# Minibinder variants against a putative pterin-4-alpha-carbinolamine dehydratase

The target was a putative pterin-4-alpha-carbinolamine dehydratase from Actinomycetes.

Target sequence: MADPKQTLTPEQIADAGLTGWHQEDETLTARFDTGDFATGLAFVNRVGLSAEAANHHPEILLTYPEVTVTLSSHDVGGVTSRDLALAGTVSAHAEELGVTIAAD

Starting binder sequence: MTLYVRRDRRGNLEILVVEDNEDEEDGSVEGFVYKNKGDDYWTAVIRRDYEDGPMIIRAQLASEKDALDIIINFFSLFDPSAEVIEQ

The two are predicted to dock like this:
Amino acid sequence: MADPKQTLTPEQIADAGLTGWHQEDETLTARFDTGDFATGLAFVNRVGLSAEAANHHPEILLTYPEVTVTLSSHDVGGVTSRDLALAGTVSAHAEELGVTIAAD
Amino acid sequence: MTLYVRRDRRGNLEILVVEDNEDEEDGSVEGFVYKNKGDDYWTAVIRRDYEDGPMIIRAQLASEKDALDIIINFFSLFDPSAEVIEQ
Repeated sequence: MADPKQTLTPEQIADAGLTGWHQEDETLTARFDTGDFATGLAFVNRVGLSAEAANHHPEILLTYPEVTVTLSSHDVGGVTSRDLALAGTVSAHAEELGVTIAAD
Repeated sequence: MTLYVRRDRRGNLEILVVEDNEDEEDGSVEGFVYKNKGDDYWTAVIRRDYEDGPMIIRAQLASEKDALDIIINFFSLFDPSAEVIEQ
């Protein structure tokens, strides 16, 4: 059981198997091709509501036709299990809306 | 929740969020609408501070109204009875 305040190693993050998510320093980032603005907005709204429910919050950039979601645990200065869990939820929202996670 | 829409000294929009148990002077500016010189789009920003870091949503929109609407719609997800007052 992961401590929500413990920063994760790059190996631990990679082992989570989060397709399309990339670690950059202290963040976990993914880009999503939303196709049109209405779909992008629906995606952002679902992510925002899930973040509130989880009490863990992202940075989101909505530009047509892409949404970028960046996660970090600023209280401990790194990526934690909270970031991994929210990343999974964000990916599930994308799948439900037919939104493609961009390959890197 | 009450959302006050007002302009700053530069004419950019700010959205002051006042919770039901607060006076206006105790509210927090959590929404911003502006257009940078050289950009061909308007920027909407939502920022809420939390213990483990801020939530930041940035959106690029075709008009000032679209940018404002994004912010109002977002806060309405959390409080469907939110009032909007333009100042």

All structures and binding effects described here came from computation, and none was measured.

## Round 1: M55L and L61T

The annotation for M55L with L61T was affinity-enhancing, as predicted against the starting design. Both positions lay on binder strand 5, which paired backbone to backbone with a target strand. Met55 had packed against target His57, whereas the branched Leu55 also reached Pro58. Thr61 touched target Phe37, as Leu61 had. A snugger fit at position 55 may have helped, but neither mutation was tested alone. This variant became the parent sequence, the basis for further mutations.

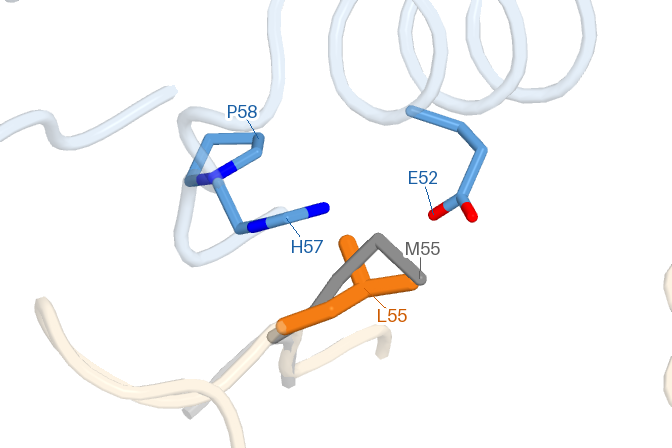
M55L near target Glu52, His57 and Pro58, with the old side chain gray, the new one orange and target residues blue. Throughout, dashed lines are the polar contacts of just the one model drawn; some don't hold up in repeat predictions, and the text doesn't count them.

## Round 2: I57H and R58E

I57H with R58E probably impaired binding severely, according to the prediction. In strand 5 of the parent sequence, Ile57 rested against target Val44 and Ile60, while Arg58 formed a salt bridge with target Glu59. The variant could not be placed reliably on the target and was dropped. A polar ring in a hydrophobic patch and an acid facing another acid were both plausible causes.

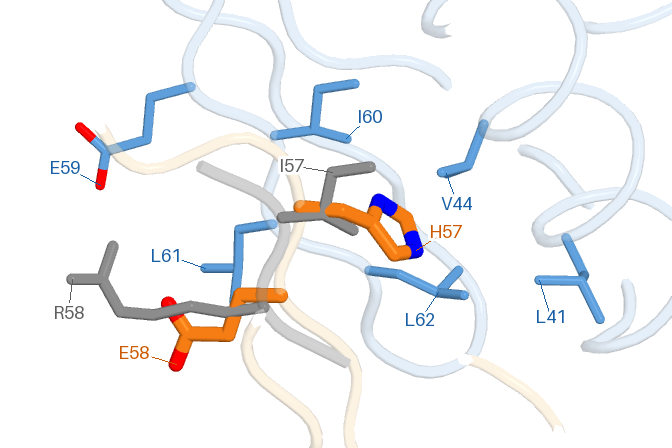
I57H and R58E laid onto the parent sequence's pose, with target Leu41, Val44, Glu59 and Ile60.

## Round 3: D52Y and I56Y

With D52Y and I56Y in place, the modelled binder plausibly bound worse, so the parent sequence stayed. In the binder loop, Asp52 had made a hydrogen bond to target His56, a backbone bond to His74 and a salt bridge to Arg82. The bulky Tyr52 only grazed this region. Binder Tyr56 preserved the strand's backbone bonds to target Pro58 and Ile60, but nearby binder Arg58 lost its salt bridge. Either disturbance could have contributed.

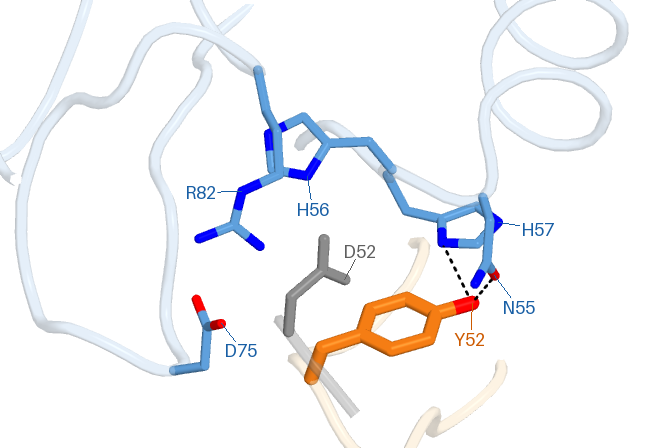
D52Y with target Asn55, His56, His57, Asp75 and Arg82.

## Round 4: D52E and Q60E

Engineered into the parent sequence, D52E and Q60E roughly preserved predicted binding. Binder Glu52 formed salt bridges with target Lys5 and Arg82, but it lost the hydrogen bonds to His56 and His74 and sat near the like charge of Asp75. These effects may have cancelled. On strand 5, Glu60 kept the glutamine's backbone bond to target Leu62 and its contact with Thr63. The pair was not retained.

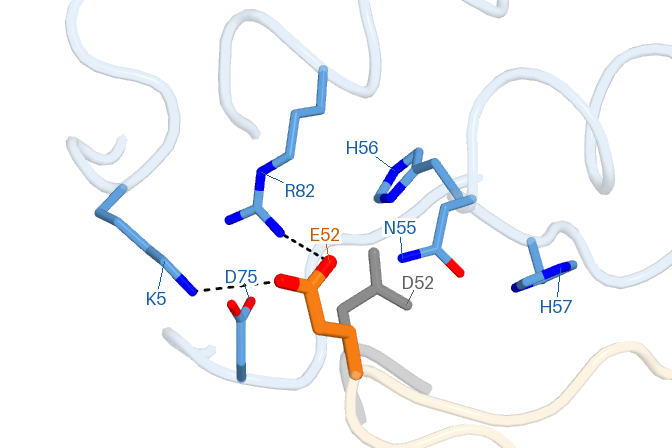
D52E with target Lys5, His56, Asp75 and Arg82.

## Round 5: Y50F and R58F

With Y50F and R58F installed, the design was expected to prove a roughly equivalent binder, and it was not adopted. Removing the hydroxyl from binder loop residue Tyr50 ended its hydrogen bond to target Glu52, although the ring stayed against His57. Binder Phe58 exchanged the salt bridge for packing against target Leu61 and kept the backbone bonds to Ile60 and Leu62. The new hydrophobic contact may have offset the polar losses.

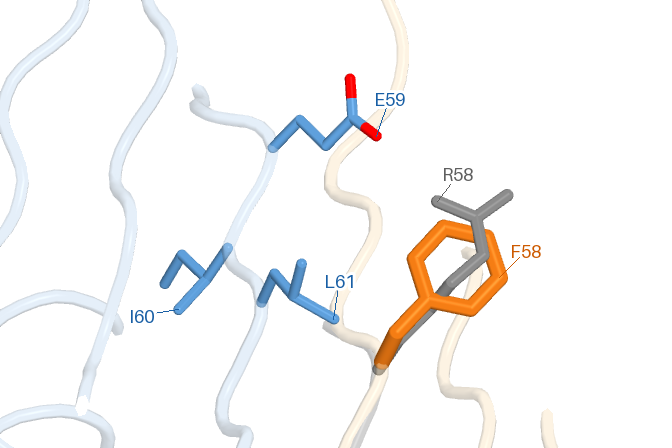
R58F with target Glu59, Ile60 and Leu61.

## Round 6: Y50G and L77I

The computed annotation for Y50G with L77I was affinity-reducing. Lacking a side chain, binder Gly50 lost the hydrogen bond to target Glu52 and most of the contact with His57. On binder helix 1, Ile77 met target Asn45 and Leu49 just as Leu77 had. The missing ring therefore seemed the likelier cause, though it was not isolated. New hydrogen bonds elsewhere did not make up the difference, and both mutations were discarded.

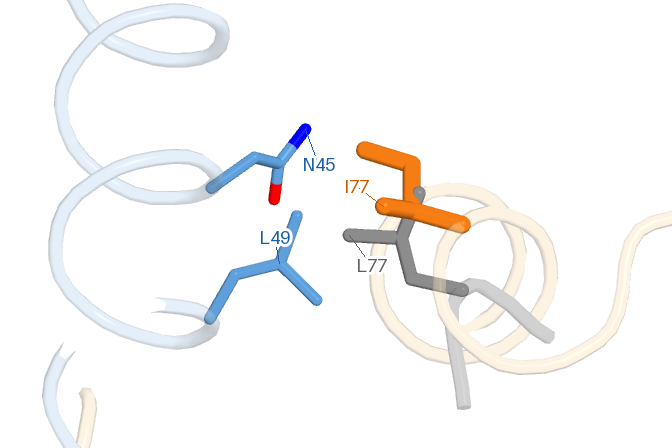
L77I with target Asn45 and Leu49.

## Round 7: D52S and D66E

D52S with D66E probably improved binding, as modelled. Binder Ser52 gave up the aspartate's links to target His56 and Arg82 but retained the backbone bond to His74 and the packing against Asp75. Binder Pro54 also settled against target His74. On helix 1, Asp66 had made no lasting contact, whereas the longer Glu66 reached target Phe37. A better-seated loop, the extra helix contact or both could explain the gain. Both mutations entered the parent sequence.

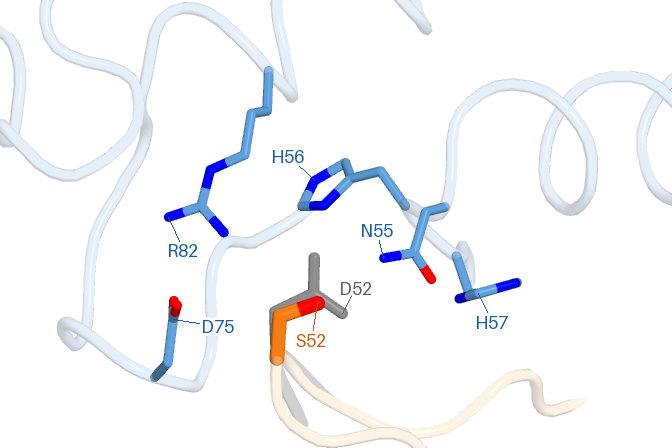
D52S with target His56, Asp75 and Arg82.

## Round 8: T61Y and I70S

With T61Y and I70S in place, the binder plausibly bound far worse, by prediction. On strand 5, Tyr61 made fuller contact with target Phe37 than Thr61, which by now only brushed it. On helix 1, however, Ile70 had covered target Phe37 and Leu41, and the small, polar Ser70 held neither. Uncovering that hydrophobic patch may have outweighed anything the tyrosine added, or the tyrosine may itself have been costly. Neither was kept.

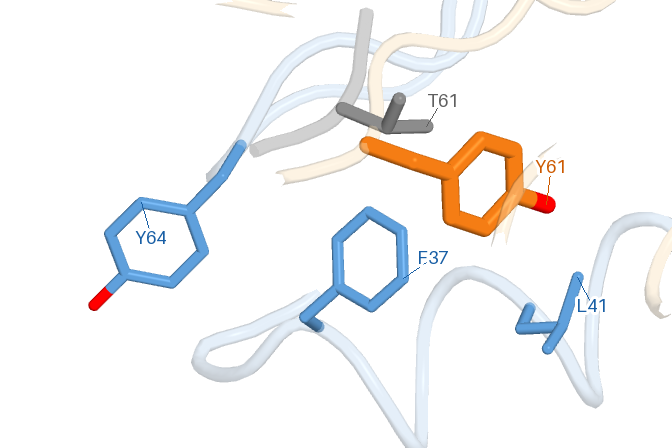
T61Y with target Phe37, Leu41 and Tyr64.

## Round 9: P54N

Introduced into the parent sequence, P54N greatly loosened predicted binding and was rejected. Binder Pro54 had leaned against target His74, while Asn54 merely skimmed target His57 and Pro58. Binder Ser52 also lost its hold on target His74 and Asp75. Because proline restricts the backbone, it may have kept the loop in a shape that suited this surface.

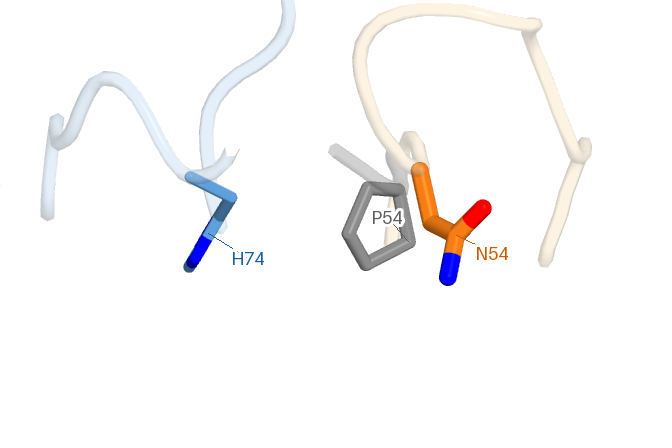
P54N with target His74.

## Round 10: R58L

With R58L installed, the design was predicted to be a far inferior binder, and Arg58 stayed. This strand residue had made backbone bonds to target Ile60 and Leu62, but the variant gave no dependable bound arrangement. Charge loss was a poor explanation, since the parent sequence no longer showed the salt bridge and phenylalanine had been tolerated in round 5. The contacts left this result unexplained.

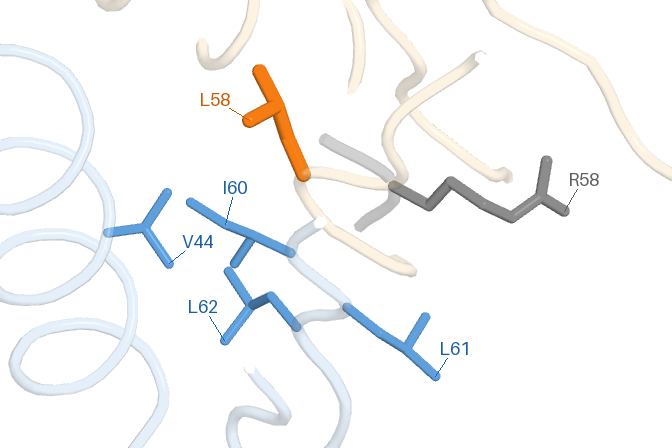
R58L laid onto the parent sequence's pose, with target Val44, Ile60, Leu61 and Leu62.

## Round 11: Y50F and L77N

Y50F with L77N was annotated as strongly affinity-reducing in the prediction. Binder Phe50 still packed against the target but could not hydrogen-bond to its Glu52. On the helix, the polar Asn77 kept target Asn45 and lost Leu49, and the binder loop also let go of target His74 and Asp75. Y50F had been tolerated in round 5, which cast suspicion on L77N, although the backgrounds differed. The pair was dropped.

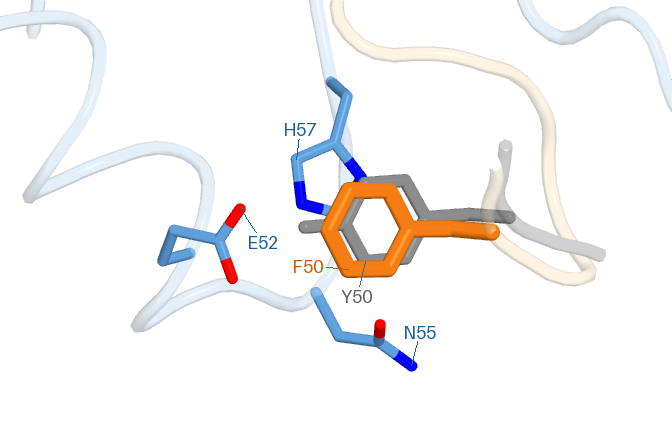
Y50F with target Glu52, Asn55 and His57.

## Round 12: I70W

I70W probably impaired binding by a wide margin, as computed, and was not carried forward. Binder Trp70 retained contact with target Leu41 and added a hydrogen bond to Asn45, but it lost the isoleucine's packing against Phe37. Together with round 8, this suggested that the helix needed a medium-sized hydrophobic side chain here, shaped to cover both nonpolar target residues.

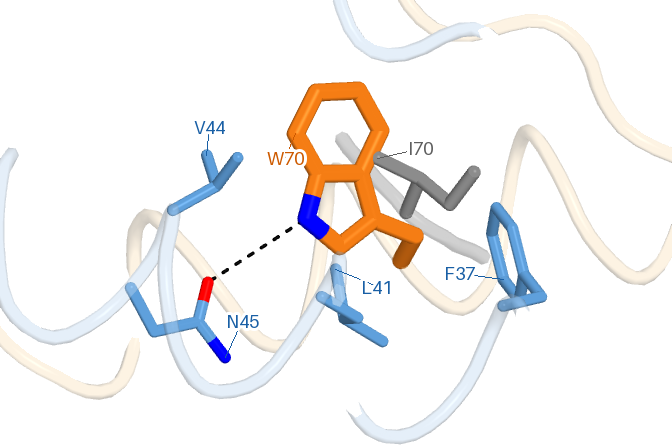
I70W with target Phe37, Leu41, Val44 and Asn45.

## Round 13: Y50S and T61W

Carrying Y50S and T61W, the modelled binder plausibly bound much worse. On strand 5, Trp61 reached target Phe37 and Tyr64, more than the threonine had. Binder Ser50 hydrogen-bonded to target His57 in place of the tyrosine's ring packing and its bond to Glu52, and the loop again released target His74 and Asp75. The loop losses may have dominated, though the two effects could not be separated. The parent sequence stood.

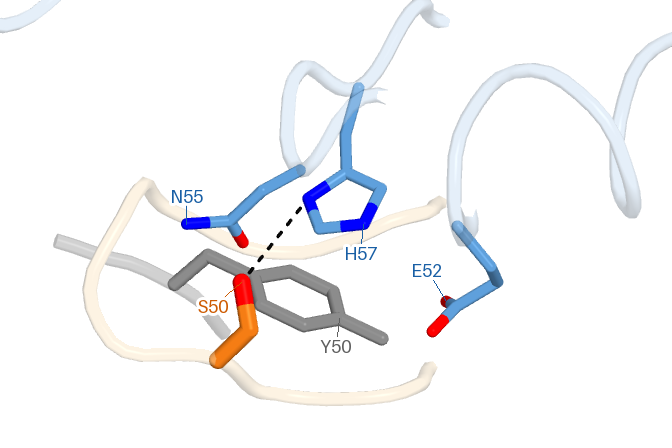
Y50S with target Glu52, Asn55 and His57.

## Round 14: P54T and L77F

Built into the parent sequence, P54T and L77F sharply loosened computed binding and were discarded. Binder Phe77 kept the leucine's partners, target Asn45 and Leu49. Binder Thr54, however, lost the proline's contact with target His74. Backbone bonds also vanished on either side, from binder Ser52 to target His74 and from binder Ile56 to target Pro58. This echoed round 9, although a cost from Phe77 could not be excluded.

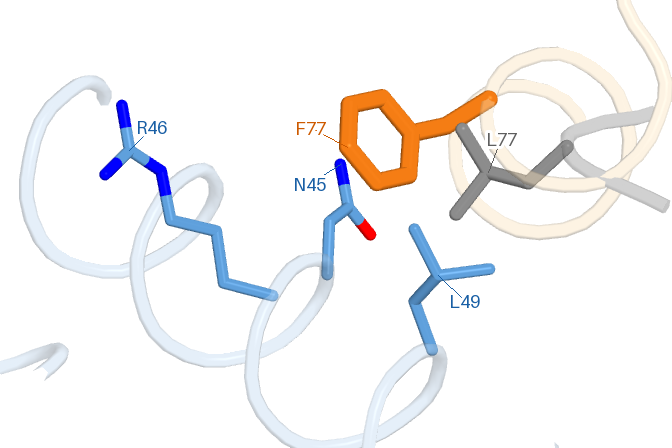
L77F with target Asn45, Arg46 and Leu49.

## Round 15: Y50D

With Y50D installed, the design was expected to prove a much inferior binder, so Tyr50 remained. Binder Asp50 still touched target His57 but lost the hydrogen bond to Glu52, and binder Ser52 detached from target His74 and Asp75. This single mutation supported the hints from rounds 6 and 13 that the position needed an aromatic ring. An acid near target Glu52 may have been an added burden.

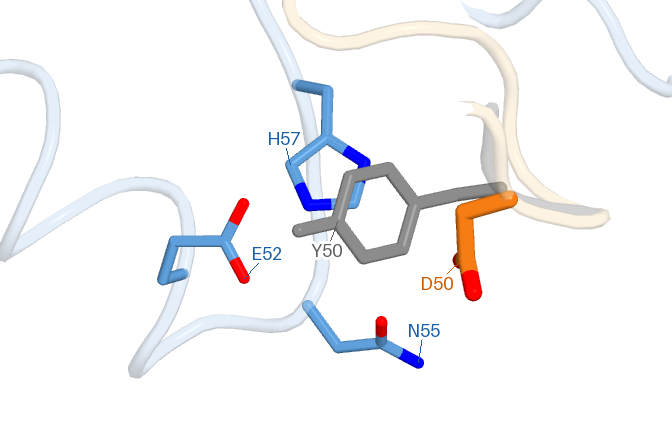
Y50D with target Glu52, Asn55 and His57.

## Round 16: F78L

The predicted annotation for F78L was affinity-enhancing. On helix 1, Leu78 packed against target Leu49 and Glu52, as Phe78 had. The differences lay elsewhere: binder Arg48, on strand 4, gained a salt bridge to target Glu52, and binder Phe74 reached target Leu49, although binder Pro54 lost contact with target His74. The smaller side chain may have let its neighbours settle closer. F78L joined the parent sequence.

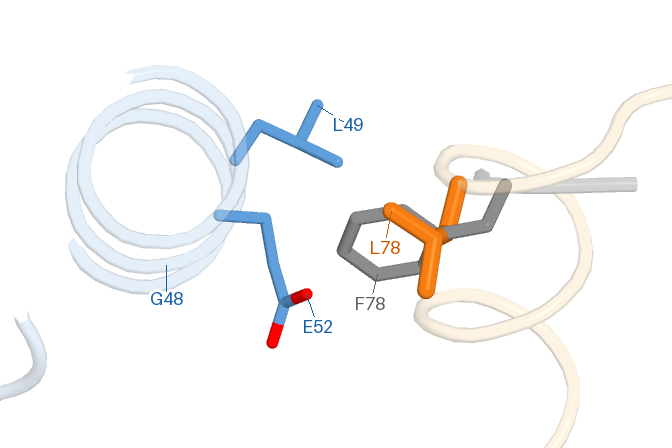
F78L with target Gly48, Leu49 and Glu52.

## Round 17: F74W

F74W probably made little difference to modelled binding and was not adopted. On helix 1, Phe74 had lain over target Gly48 and Leu49, where glycine's lack of a side chain likely left room for a ring. Trp74 kept both contacts and extended to target Glu52. In exchange, binder Arg48 lost its salt bridge, and binder Leu77 and Leu78 lost target Leu49, which may have cancelled the gain.

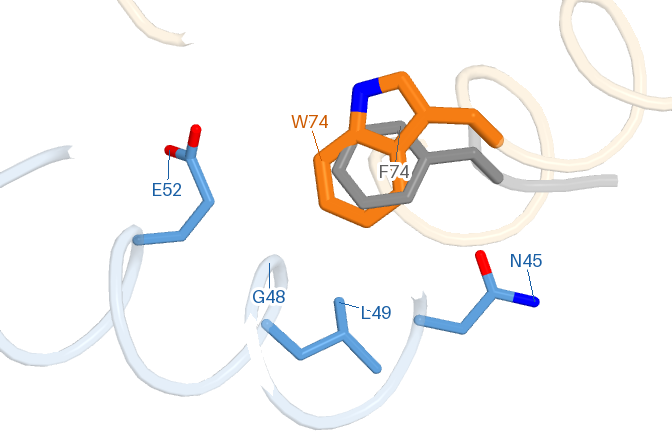
F74W with target Asn45, Gly48, Leu49 and Glu52.

## Round 18: F74L

With F74L in place, the binder plausibly bound worse in the prediction, and Phe74 was kept. Binder Leu74 no longer covered target Gly48 and Leu49 and only grazed Asn45. The salt bridge from binder Arg48 also disappeared, and gains in the loop and strand did not compensate. Leucine was apparently too small to fill the space that either aromatic residue had occupied.

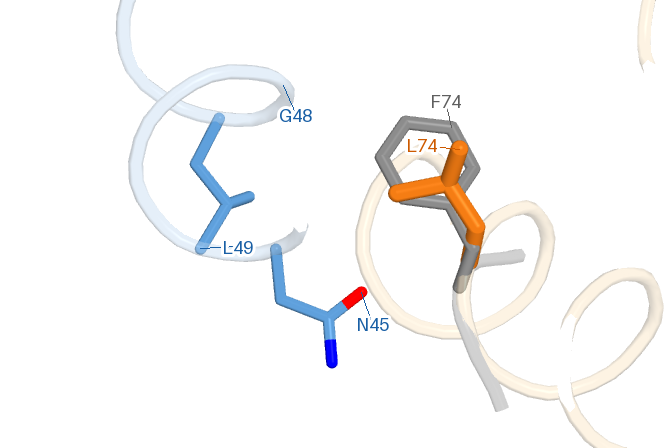
F74L with target Asn45, Gly48 and Leu49.

## Round 19: S52E and Q60E

Engineered into the parent sequence, S52E and Q60E left predicted binding about the same. Binder Glu52 traded the serine's backbone bond to target His74 for salt bridges with Lys5 and Arg82, while placing its charge near Asp75. Binder Glu60 kept the existing strand contacts. As in round 4, gains and losses seemed to balance, and the parent sequence was retained.

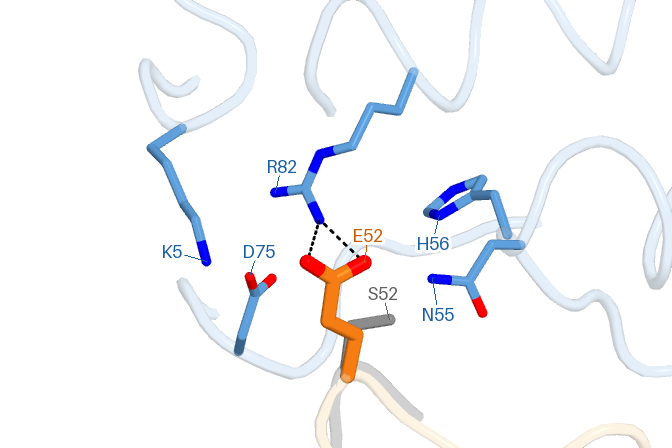
S52E with target Lys5, Asp75 and Arg82.

## The final design: D52S, M55L, L61T, D66E and F78L

The best design came from round 16 and was predicted to bind far better than the starting design, with a confidently modelled interface.

Final binder sequence: MTLYVRRDRRGNLEILVVEDNEDEEDGSVEGFVYKNKGDDYWTAVIRRDYESGPLIIRAQTASEKEALDIIINFFSLLDPSAEVIEQ

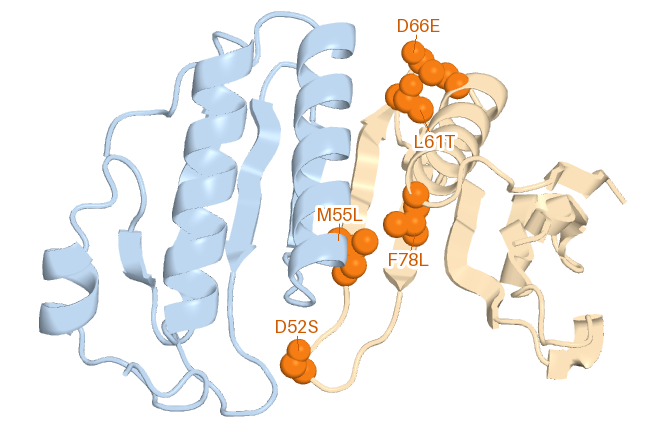
The final complex, with the target pale blue, the binder pale orange and side chains that differ from the start as orange spheres.

## What this target wanted from a binder

The predictions favored a binder strand whose residues 56, 58 and 60 paired with the backbone of target Pro58, Ile60 and Leu62, supported by packing from binder Leu55 and Ile57. Binder position 58 accepted arginine or, in one double mutant, phenylalanine. Leucine there fared badly, as did I57H with R58E.

On the binder helix, they favored hydrophobic side chains of matched size: isoleucine at 70 against target Phe37 and Leu41, an aromatic ring at 74 over target Gly48, and leucines at 77 and 78 against target Leu49. Binder Glu66 added a contact with target Phe37. Tryptophan at 70, leucine at 74 and variants with polar residues at 70 or 77 were disfavored.

In the binder loop, they favored an aromatic residue at 50 and proline at 54, and every variant lacking either fell behind. Position 52 accommodated serine, aspartate or glutamate, while the variant with tyrosine there did worse. Extra salt bridges at that position brought no clear predicted gain, so loop shape and close packing appeared to matter more than added charge.